The target is a YDG domain-containing protein from Polynucleobacter paneuropaeus, possibly just one domain of it.

Target sequence: TLTVTGSTAVDKVYDGSLTVTISGGSLVGVVGTDDVSLNQAGNFSQTNVGLNLVVTAANTLSGAAAGNYTITQPTDLTASITPK

Starting antibody Fv, numbered sequentially along each chain: VH: EVKLHQSGAELVNPGASVKISCKAPGYTSSSYVIEWVKQRPGHGLEWIGEIRRYNLKTNYNEKFKDKATFTADTSSNTAYMQLSSLTSDDSAVYYCAKGPRKYWGQGTTVTVSS VL: DIELTQSPSSMYASLGERVTITCKASQDIDDNVNWFQQKPGKSPKTLIYHTDNLLDGVPSRFSGSGSGQDYSLIISSLEFEDMGIYYCLQNLELPLTFGGGTKLELK

Predicted complex (target, then binder):
Amino acid sequence: TLTVTGSTAVDKVYDGSLTVTISGGSLVGVVGTDDVSLNQAGNFSQTNVGLNLVVTAANTLSGAAAGNYTITQPTDLTASITPK
Amino acid sequence: EVKLHQSGAELVNPGASVKISCKAPGYTSSSYVIEWVKQRPGHGLEWIGEIRRYNLKTNYNEKFKDKATFTADTSSNTAYMQLSSLTSDDSAVYYCAKGPRKYWGQGTTVTVSS
Amino acid sequence: DIELTQSPSSMYASLGERVTITCKASQDIDDNVNWFQQKPGKSPKTLIYHTDNLLDGVPSRFSGSGSGQDYSLIISSLEFEDMGIYYCLQNLELPLTFGGGTKLELK
């Protein structure tokens, strides 16, 4: 199982979507030089304005060795949705 | 369950300052917020304010803006709250929480002597 | 500031009973409500965010509901370990504010 470190969820101005930008994350636990890459994604639990909201990470893996791994999602991501 | 580790109890004189630390073991992200909460007996919970680890931006409850100062040391995963000009009204248990409010510290009791 | 008024301030309930604790906001908070449990001598524990989302590890007997200004925490079948004080919190606007708490004691 791989873990992810260094992720940052980015605050956004209300746009009517659940989408949140997550960046900066790195995989931990890759064996040797296996070809596995992190695809960062996540969502808020709401579309409306709110502060210090839970962000649910939905990162995925790609690459030739990706089928050999599972991923543990970060659980402490937060960001706010502010008024337009 | 992951817990935040706060510095120990403080017994202090009126007019002094105290600095409470809050260390988060096992960080997995950079964008969490450390929130600070005050609890006096019989007064429930009060939100003091927050510091965002990512950019060190702070937001203070206006009630506490002249009382509390937040800082953080990103290299040690430690946030700090300094309380200044202490009075008996500042005697309380102080908590830190992160991610958002999923993980809480054990609390730090501050007692201001009379 | 947005005020949250919890009811009741304290209550007794029997094991297995359905318990409802309410939180009324001074303005519409658009489901930006969180619920916390605090057992004696312990730090608060977050149960629910955004009205009805349970955090991982929170027993399924806990649930939340509500909208607008009126929100509730529900324990479907009270267990001994559920004794403590429950708080609501709004996160629509700064400063974040807590309700006054509801003390739940075993009958």

All structures and binding effects here are computed, and would need experiments to confirm them.

## Variant 1

Problem: Heavy Pro100, in CDR-H3, rests against target Asn52, Val54 and Thr78. Light Asn32 hydrogen-bonds to target Gln46 and the Val49 backbone, and light His50 also touches Gln46. Are heavy P100G, light N32W and light H50Y together predicted to enhance binding?

Solution: No, predicted binding falls sharply, and the starting design remains the current lead. The variant has no reliable modelled pose. Glycine may loosen CDR-H3 while two larger rings crowd target Gln46, but their effects cannot be separated.

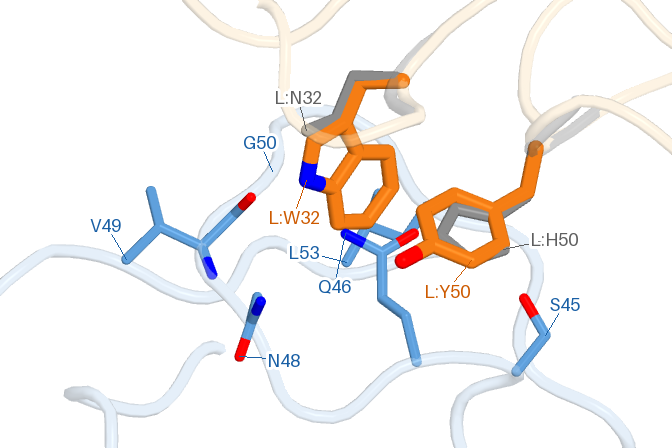
Light N32W and H50Y, laid onto the earlier pose near target Gln46 and Val49, with old side chains gray, new ones orange and target residues blue. Each close-up shows one of several predicted models, with close polar atoms joined by dashes; the description keeps to bonds found in a majority of the models.

## Variant 2

Problem: Heavy Gly99 grazes target Thr75 and Asp76, while light Leu94, in CDR-L3, lies against target Leu51. Do heavy G99P and light L94V compromise predicted recognition?

Solution: Yes, recognition is compromised in the model, and both are dropped. Heavy Pro99 meets target Asn52, but the shorter light Val94 scarcely reaches Leu51. Target Asp76 gains a hydrogen bond from heavy Tyr103 while losing one from heavy Ser29 and its salt bridge with heavy Lys98. A reshaped CDR-H3 or thinner hydrophobic contact could be responsible.

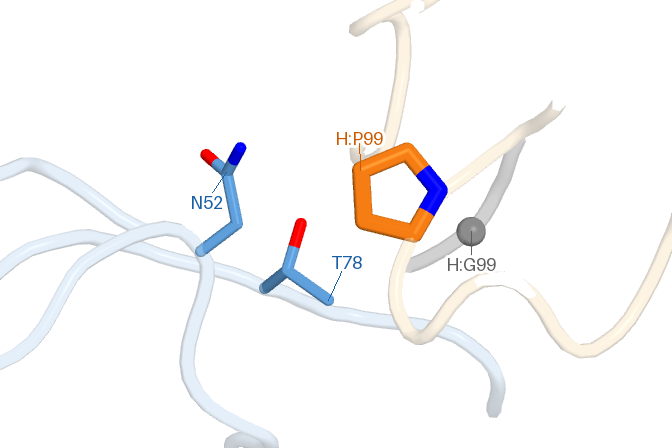
Heavy G99P near target Asn52 and Thr78, with the old binder laid onto the new pose.

## Variant 3

Problem: Heavy Ser31 touches target Thr8 and hydrogen-bonds to the Ala9 backbone. Heavy Gly99 brushes target Thr75 and Asp76, and heavy Arg101 bonds to the target Asn52 backbone. Make a call on heavy S31H, G99R and R101Y: keep, cut, or indifferent?

Solution: Cut; predicted binding is far worse. No trustworthy pose emerges, so the cause is uncertain. Histidine and arginine may simply need more room than the small residues they replace.

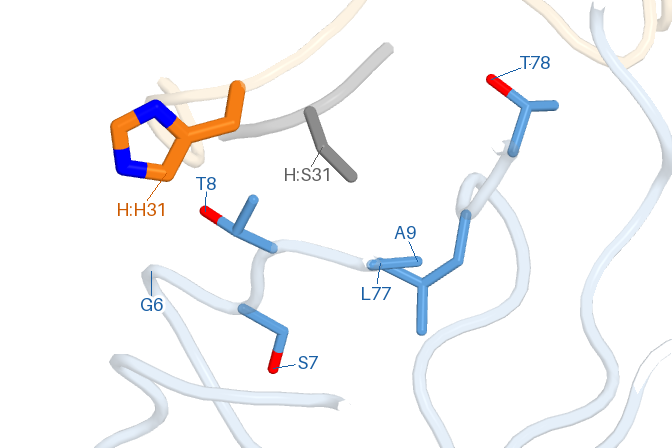
Heavy S31H beside target Ser7, Thr8 and Ala9.

## Variant 4

Problem: In CDR-H1, heavy Ser29 hydrogen-bonds to target Asp76, and heavy Tyr32 skims Asp76 and Thr78. Light Glu93 only brushes target Leu51. True or false: with heavy S29V, heavy Y32H and light E93Q, predicted binding is weaker than the current lead's.

Solution: False; it is roughly equal, and the current lead stands. Heavy Val29 has no lasting contact, and light Gln93 stays peripheral. Heavy His32 settles against target Asp76 and Leu77 and bonds to their backbone, perhaps offsetting the lost serine bond.

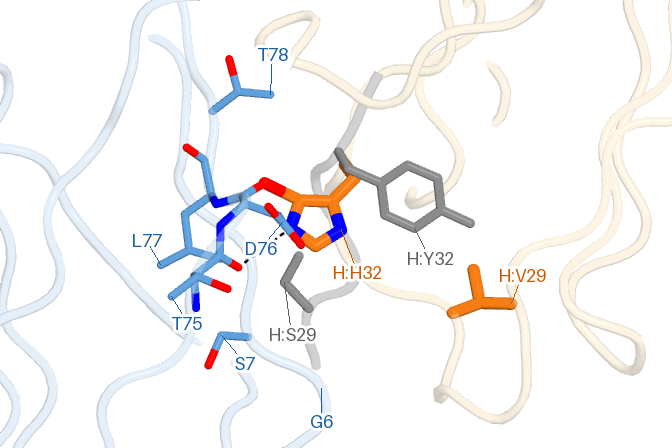
Heavy Y32H and S29V near target Asp76, Leu77 and Thr78.

## Variant 5

Problem: Heavy Arg101 hydrogen-bonds to the target Asn52 backbone, and light Asn32, in CDR-L1, to target Gln46 and the Val49 backbone. Is a variant with heavy R101P and light N32Q expected to enhance binding?

Solution: No, computed binding is greatly reduced, and the pair is discarded. The model finds no dependable pose. Proline cannot donate hydrogen bonds and glutamine moves the amide outward, so either could disturb the fit.

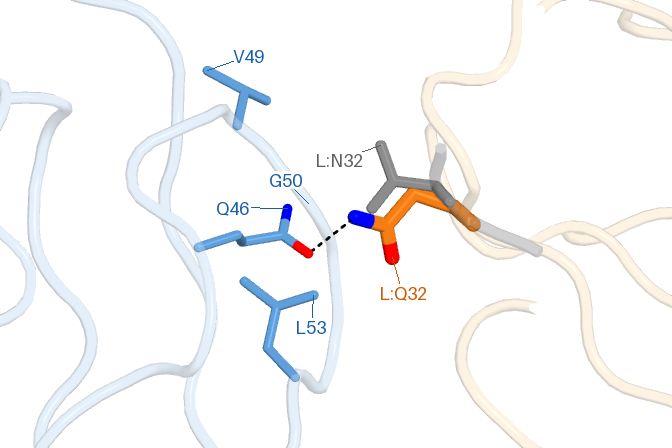
Light N32Q near target Gln46, Val49 and Gly50.

## Variant 6

Problem: Light Asn32 links target Gln46 and the Val49 backbone through hydrogen bonds. Does light N32Q alone compromise predicted recognition?

Solution: Yes, severely, so the starting design stays. Again the pose is unresolved. One extra methylene may misplace the amide in this particular background, and that could suffice to explain Variant 5.

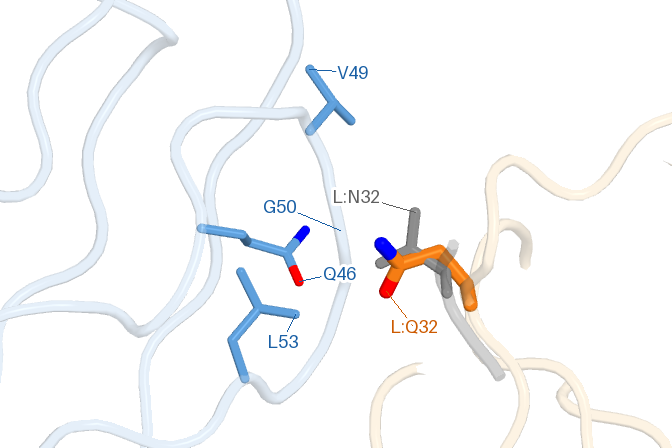
Light N32Q beside target Gln46, Val49 and Leu53.

## Variant 7

Problem: Light Asp30, in CDR-L1, touches and hydrogen-bonds to Asn48 in a target loop. What is the call on light D30L: keep, cut, or indifferent?

Solution: Keep; predicted binding improves, making this the current lead. Light Leu30 still leans on target Asn48 and bonds to it through its own backbone, while heavy Lys102 gains contact with target Val54. Leucine plausibly covers this uncharged patch without the cost of stripping water from a carboxylate.

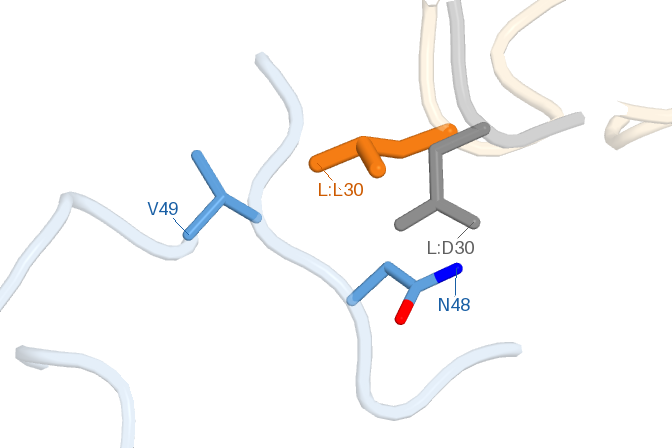
Light D30L beside target Asn48 and Val49.

## Variant 8

Problem: Heavy Ser30 hydrogen-bonds to target Gly6, Ser7 and Thr8. Heavy Ser31 touches target Thr8 and bonds to the Ser7 and Ala9 backbone. Light Asn32 bonds to target Gln46 and Val49. True or false: heavy S30F, heavy S31N and light N32H weaken predicted binding.

Solution: True, by a large margin, and none is retained. Heavy Phe30 touches target Gly6 but keeps only its backbone bond to Ser7, and heavy Asn31 loses its Ser7 bond. Light His32 holds target Val49 and adds contact with Gly50 and Leu53, yet releases Gln46. CDR-H3 also sheds contacts with target Asn52 and Val54. The added packing apparently cannot repay these scattered losses.

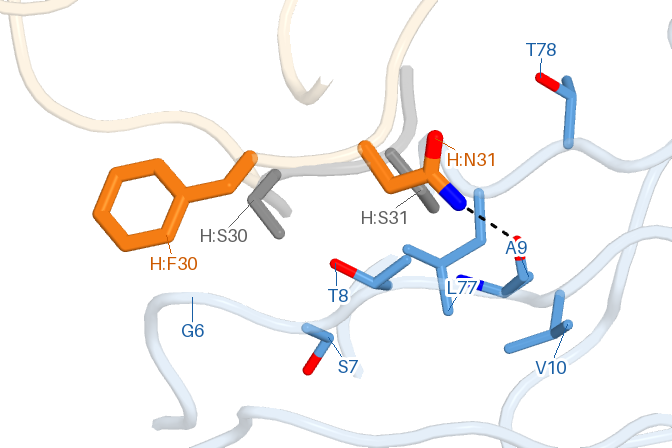
Heavy S31N and S30F along target Gly6, Ser7, Thr8 and Ala9.

## Variant 9

Problem: Heavy Thr28 shares a backbone hydrogen bond with target Gly6, and heavy Gly99 grazes target Thr75 and Asp76. Heavy Lys102 contacts target Val54 and bonds to the Thr75 backbone. Are heavy T28D, G99S and K102I predicted to enhance binding?

Solution: Yes, they enhance modelled binding, and all three join the current lead. Their own contacts hardly explain it: heavy Asp28 sits near the like-charged target Asp76, heavy Ser99 makes only glancing contact, and heavy Ile102 has no persistent partner. The gain may come from resettling, as heavy Val33 and Glu35 engage target Asn52 while heavy Pro100 and Arg101 let go of it, and heavy Ser30 reaches target Leu77.

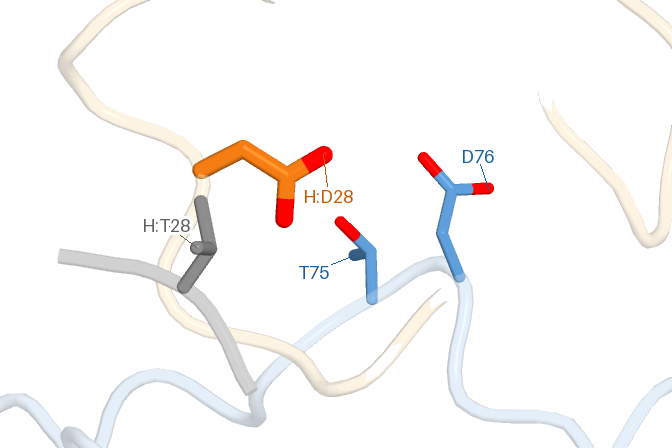
Heavy T28D near target Thr75 and Asp76.

## Variant 10

Problem: Heavy Ser29 now lies against Thr5 on a target strand and hydrogen-bonds to the backbone of Val4 and Gly6. Does heavy S29T compromise predicted recognition?

Solution: No, recognition is essentially unaffected in the model, and serine stays. Heavy Thr29 reproduces every contact, presumably because it retains the hydroxyl and its extra methyl finds room.

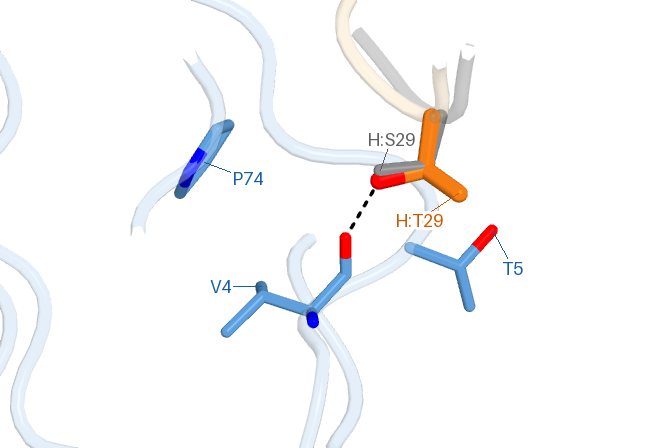
Heavy S29T beside target Val4, Thr5 and Pro74.

## Variant 11

Problem: Heavy Ser29 engages target Val4, Thr5 and Gly6. Light Leu30 now only brushes target Asn48 and Val49, and light Leu94 rests on target Leu51. Keep, cut, or indifferent on heavy S29F, light L30Y and light L94E?

Solution: Indifferent; predicted binding is flat, and the current lead is unchanged. Heavy Phe29 trades its hydrogen bonds for contact with target Thr3, light Tyr30 covers target Val49, and the charged light Glu94 hardly meets the nonpolar target Leu51. Heavy Tyr54 also gains a bond to target Thr5. Gains and losses may cancel.

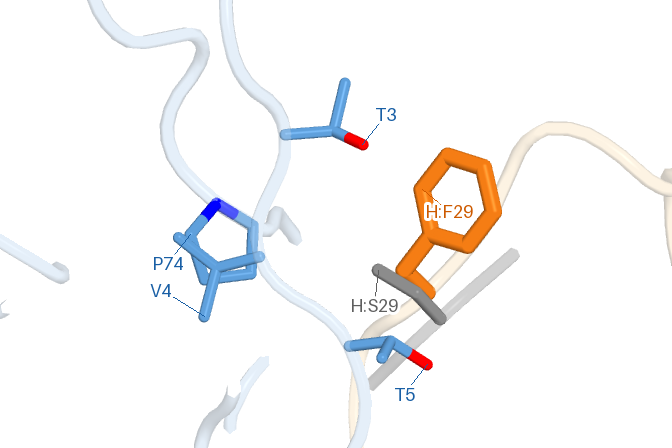
Heavy S29F near target Thr3, Val4 and Thr5.

## Variant 12

Problem: Heavy Ser30 bonds to the target Thr75 backbone and touches Leu77. Heavy Pro100 nestles among target Val54, Asp76 and Thr78, and light Leu92 meets target Val49. True or false: the variant with heavy S30N, heavy P100Y and light L92F is predicted to bind less tightly than the current lead.

Solution: True, predicted binding weakens, so it is set aside. Heavy Tyr100 retains only target Val54, while light Phe92 preserves the Val49 contact. Heavy Asn30 moves to target Gly6 and Ser7 as CDR-H1 rearranges. Losing proline's compact fit is a plausible contributor, though it is not isolated here.

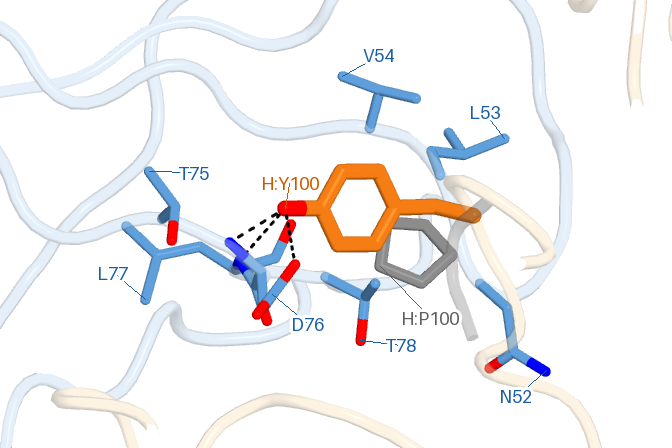
Heavy P100Y near target Val54, Asp76 and Thr78.

## Variant 13

Problem: Light Asn32 now hydrogen-bonds only to the target Val49 backbone, and light Leu94 contacts target Leu51. Are light N32Q and L94Y expected to enhance binding?

Solution: Yes, predicted binding strengthens, and this becomes the current lead. Light Gln32 bonds to both target Gln46 and Val49 and touches Gly50. Light Tyr94 lays its ring against target Leu51, and light Leu30 regains target Asn48. Unlike in Variant 6, glutamine's longer reach seems to suit the pose, whether because of the intervening replacements or the accompanying tyrosine. Neither replacement can claim the gain alone.

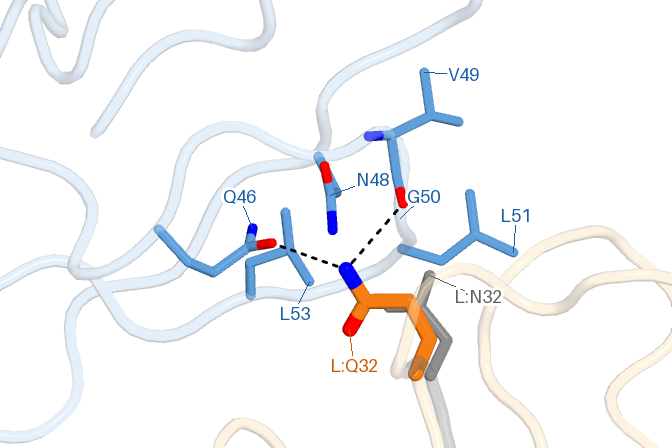
Light N32Q near target Gln46, Val49 and Gly50.

## Variant 14

Problem: Heavy Pro100 fits against target Val54, Asp76, Leu77 and Thr78. Does heavy P100L compromise predicted recognition?

Solution: Yes, modelled recognition suffers, and proline stays. Heavy Leu100 makes no stable contact. Heavy Ser29 and Ser30 lose backbone partners on the target, although heavy Ser31 picks up target Thr78. Proline probably supplies a loop shape and snug fit that hydrophobicity alone cannot, consistent with the glycine and tyrosine variants.

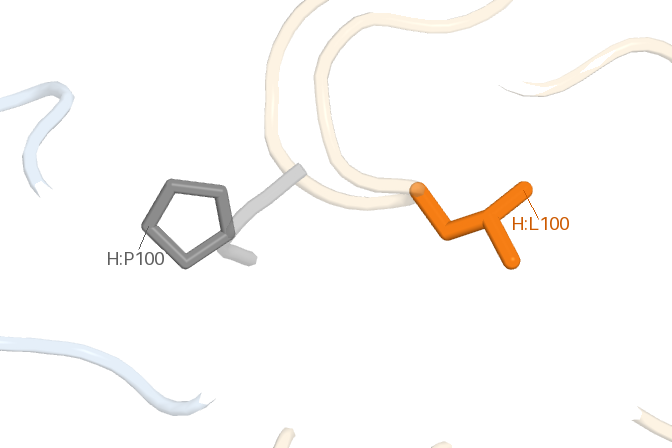
Heavy P100L, with the old binder laid onto the new pose.

## Variant 15

Problem: Heavy Arg52, in CDR-H2, touches target Thr78 and hydrogen-bonds to the backbone of Ala9 and Thr78. Light Leu30 holds target Asn48, which light Asp31 just grazes. Give a call on heavy R52K, light L30M and light D31S: keep, cut, or indifferent?

Solution: Cut; predicted binding worsens. Light Met30 and Ser31 match the earlier contacts. Heavy Lys52 forms a salt bridge with target Asp11 but gives up both backbone bonds, and heavy Ser30 loses target Asp76 and Leu77. Arginine's broad guanidinium may bridge two target segments better than lysine's single amine, though the light replacements could also matter.

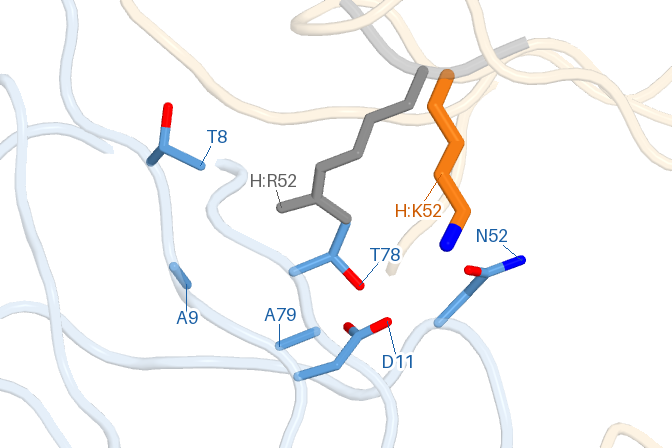
Heavy R52K near target Ala9, Asp11 and Thr78.

## What the target favors

The best design is Variant 13, predicted to bind far better than the start, with a confidently modelled interface. It carries heavy T28D, G99S and K102I and light D30L, N32Q and L94Y.

Final sequence: VH: EVKLHQSGAELVNPGASVKISCKAPGYDSSSYVIEWVKQRPGHGLEWIGEIRRYNLKTNYNEKFKDKATFTADTSSNTAYMQLSSLTSDDSAVYYCAKSPRIYWGQGTTVTVSS VL: DIELTQSPSSMYASLGERVTITCKASQDILDQVNWFQQKPGKSPKTLIYHTDNLLDGVPSRFSGSGSGQDYSLIISSLEFEDMGIYYCLQNLEYPLTFGGGTKLELK

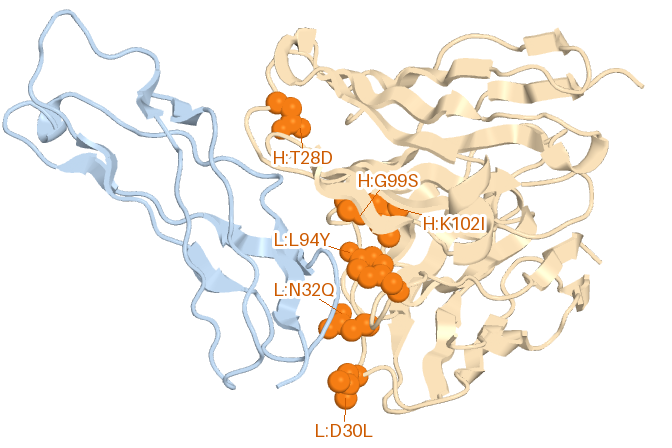
The final complex, with the target pale blue, the binder pale orange and side chains that differ from the start as orange spheres.

On the heavy chain, the predictions favor small hydroxyl residues at positions 29 to 31, which follow the target backbone around Val4 to Thr8 and Asp76, although position 29 tolerates change. Heavy Pro100, the best residue tried at its position, fits between target Val54 and Asp76 to Thr78. Heavy Lys98 and Arg101 offer positive charge to target Asp76, heavy Glu35 and Glu50 accept hydrogen bonds from target Asn52, and heavy Arg52 spans target Ala9 and Thr78.

On the light chain, they favor leucine over aspartate at position 30 and an amide at 32 for target Gln46 and Val49, with the preferred length depending on the rest of the design. Light Asn91 bonds to the target Leu51 backbone, while substantial hydrophobic or aromatic side chains at light 92 and 94 cover target Val49 and Leu51.

The predictions argue against replacing heavy Pro100. More tentatively, since these replacements came in groups, they discourage larger residues at heavy 30 and 31, proline or arginine at heavy 99, replacing heavy Arg52 or Arg101, and rings at light 32.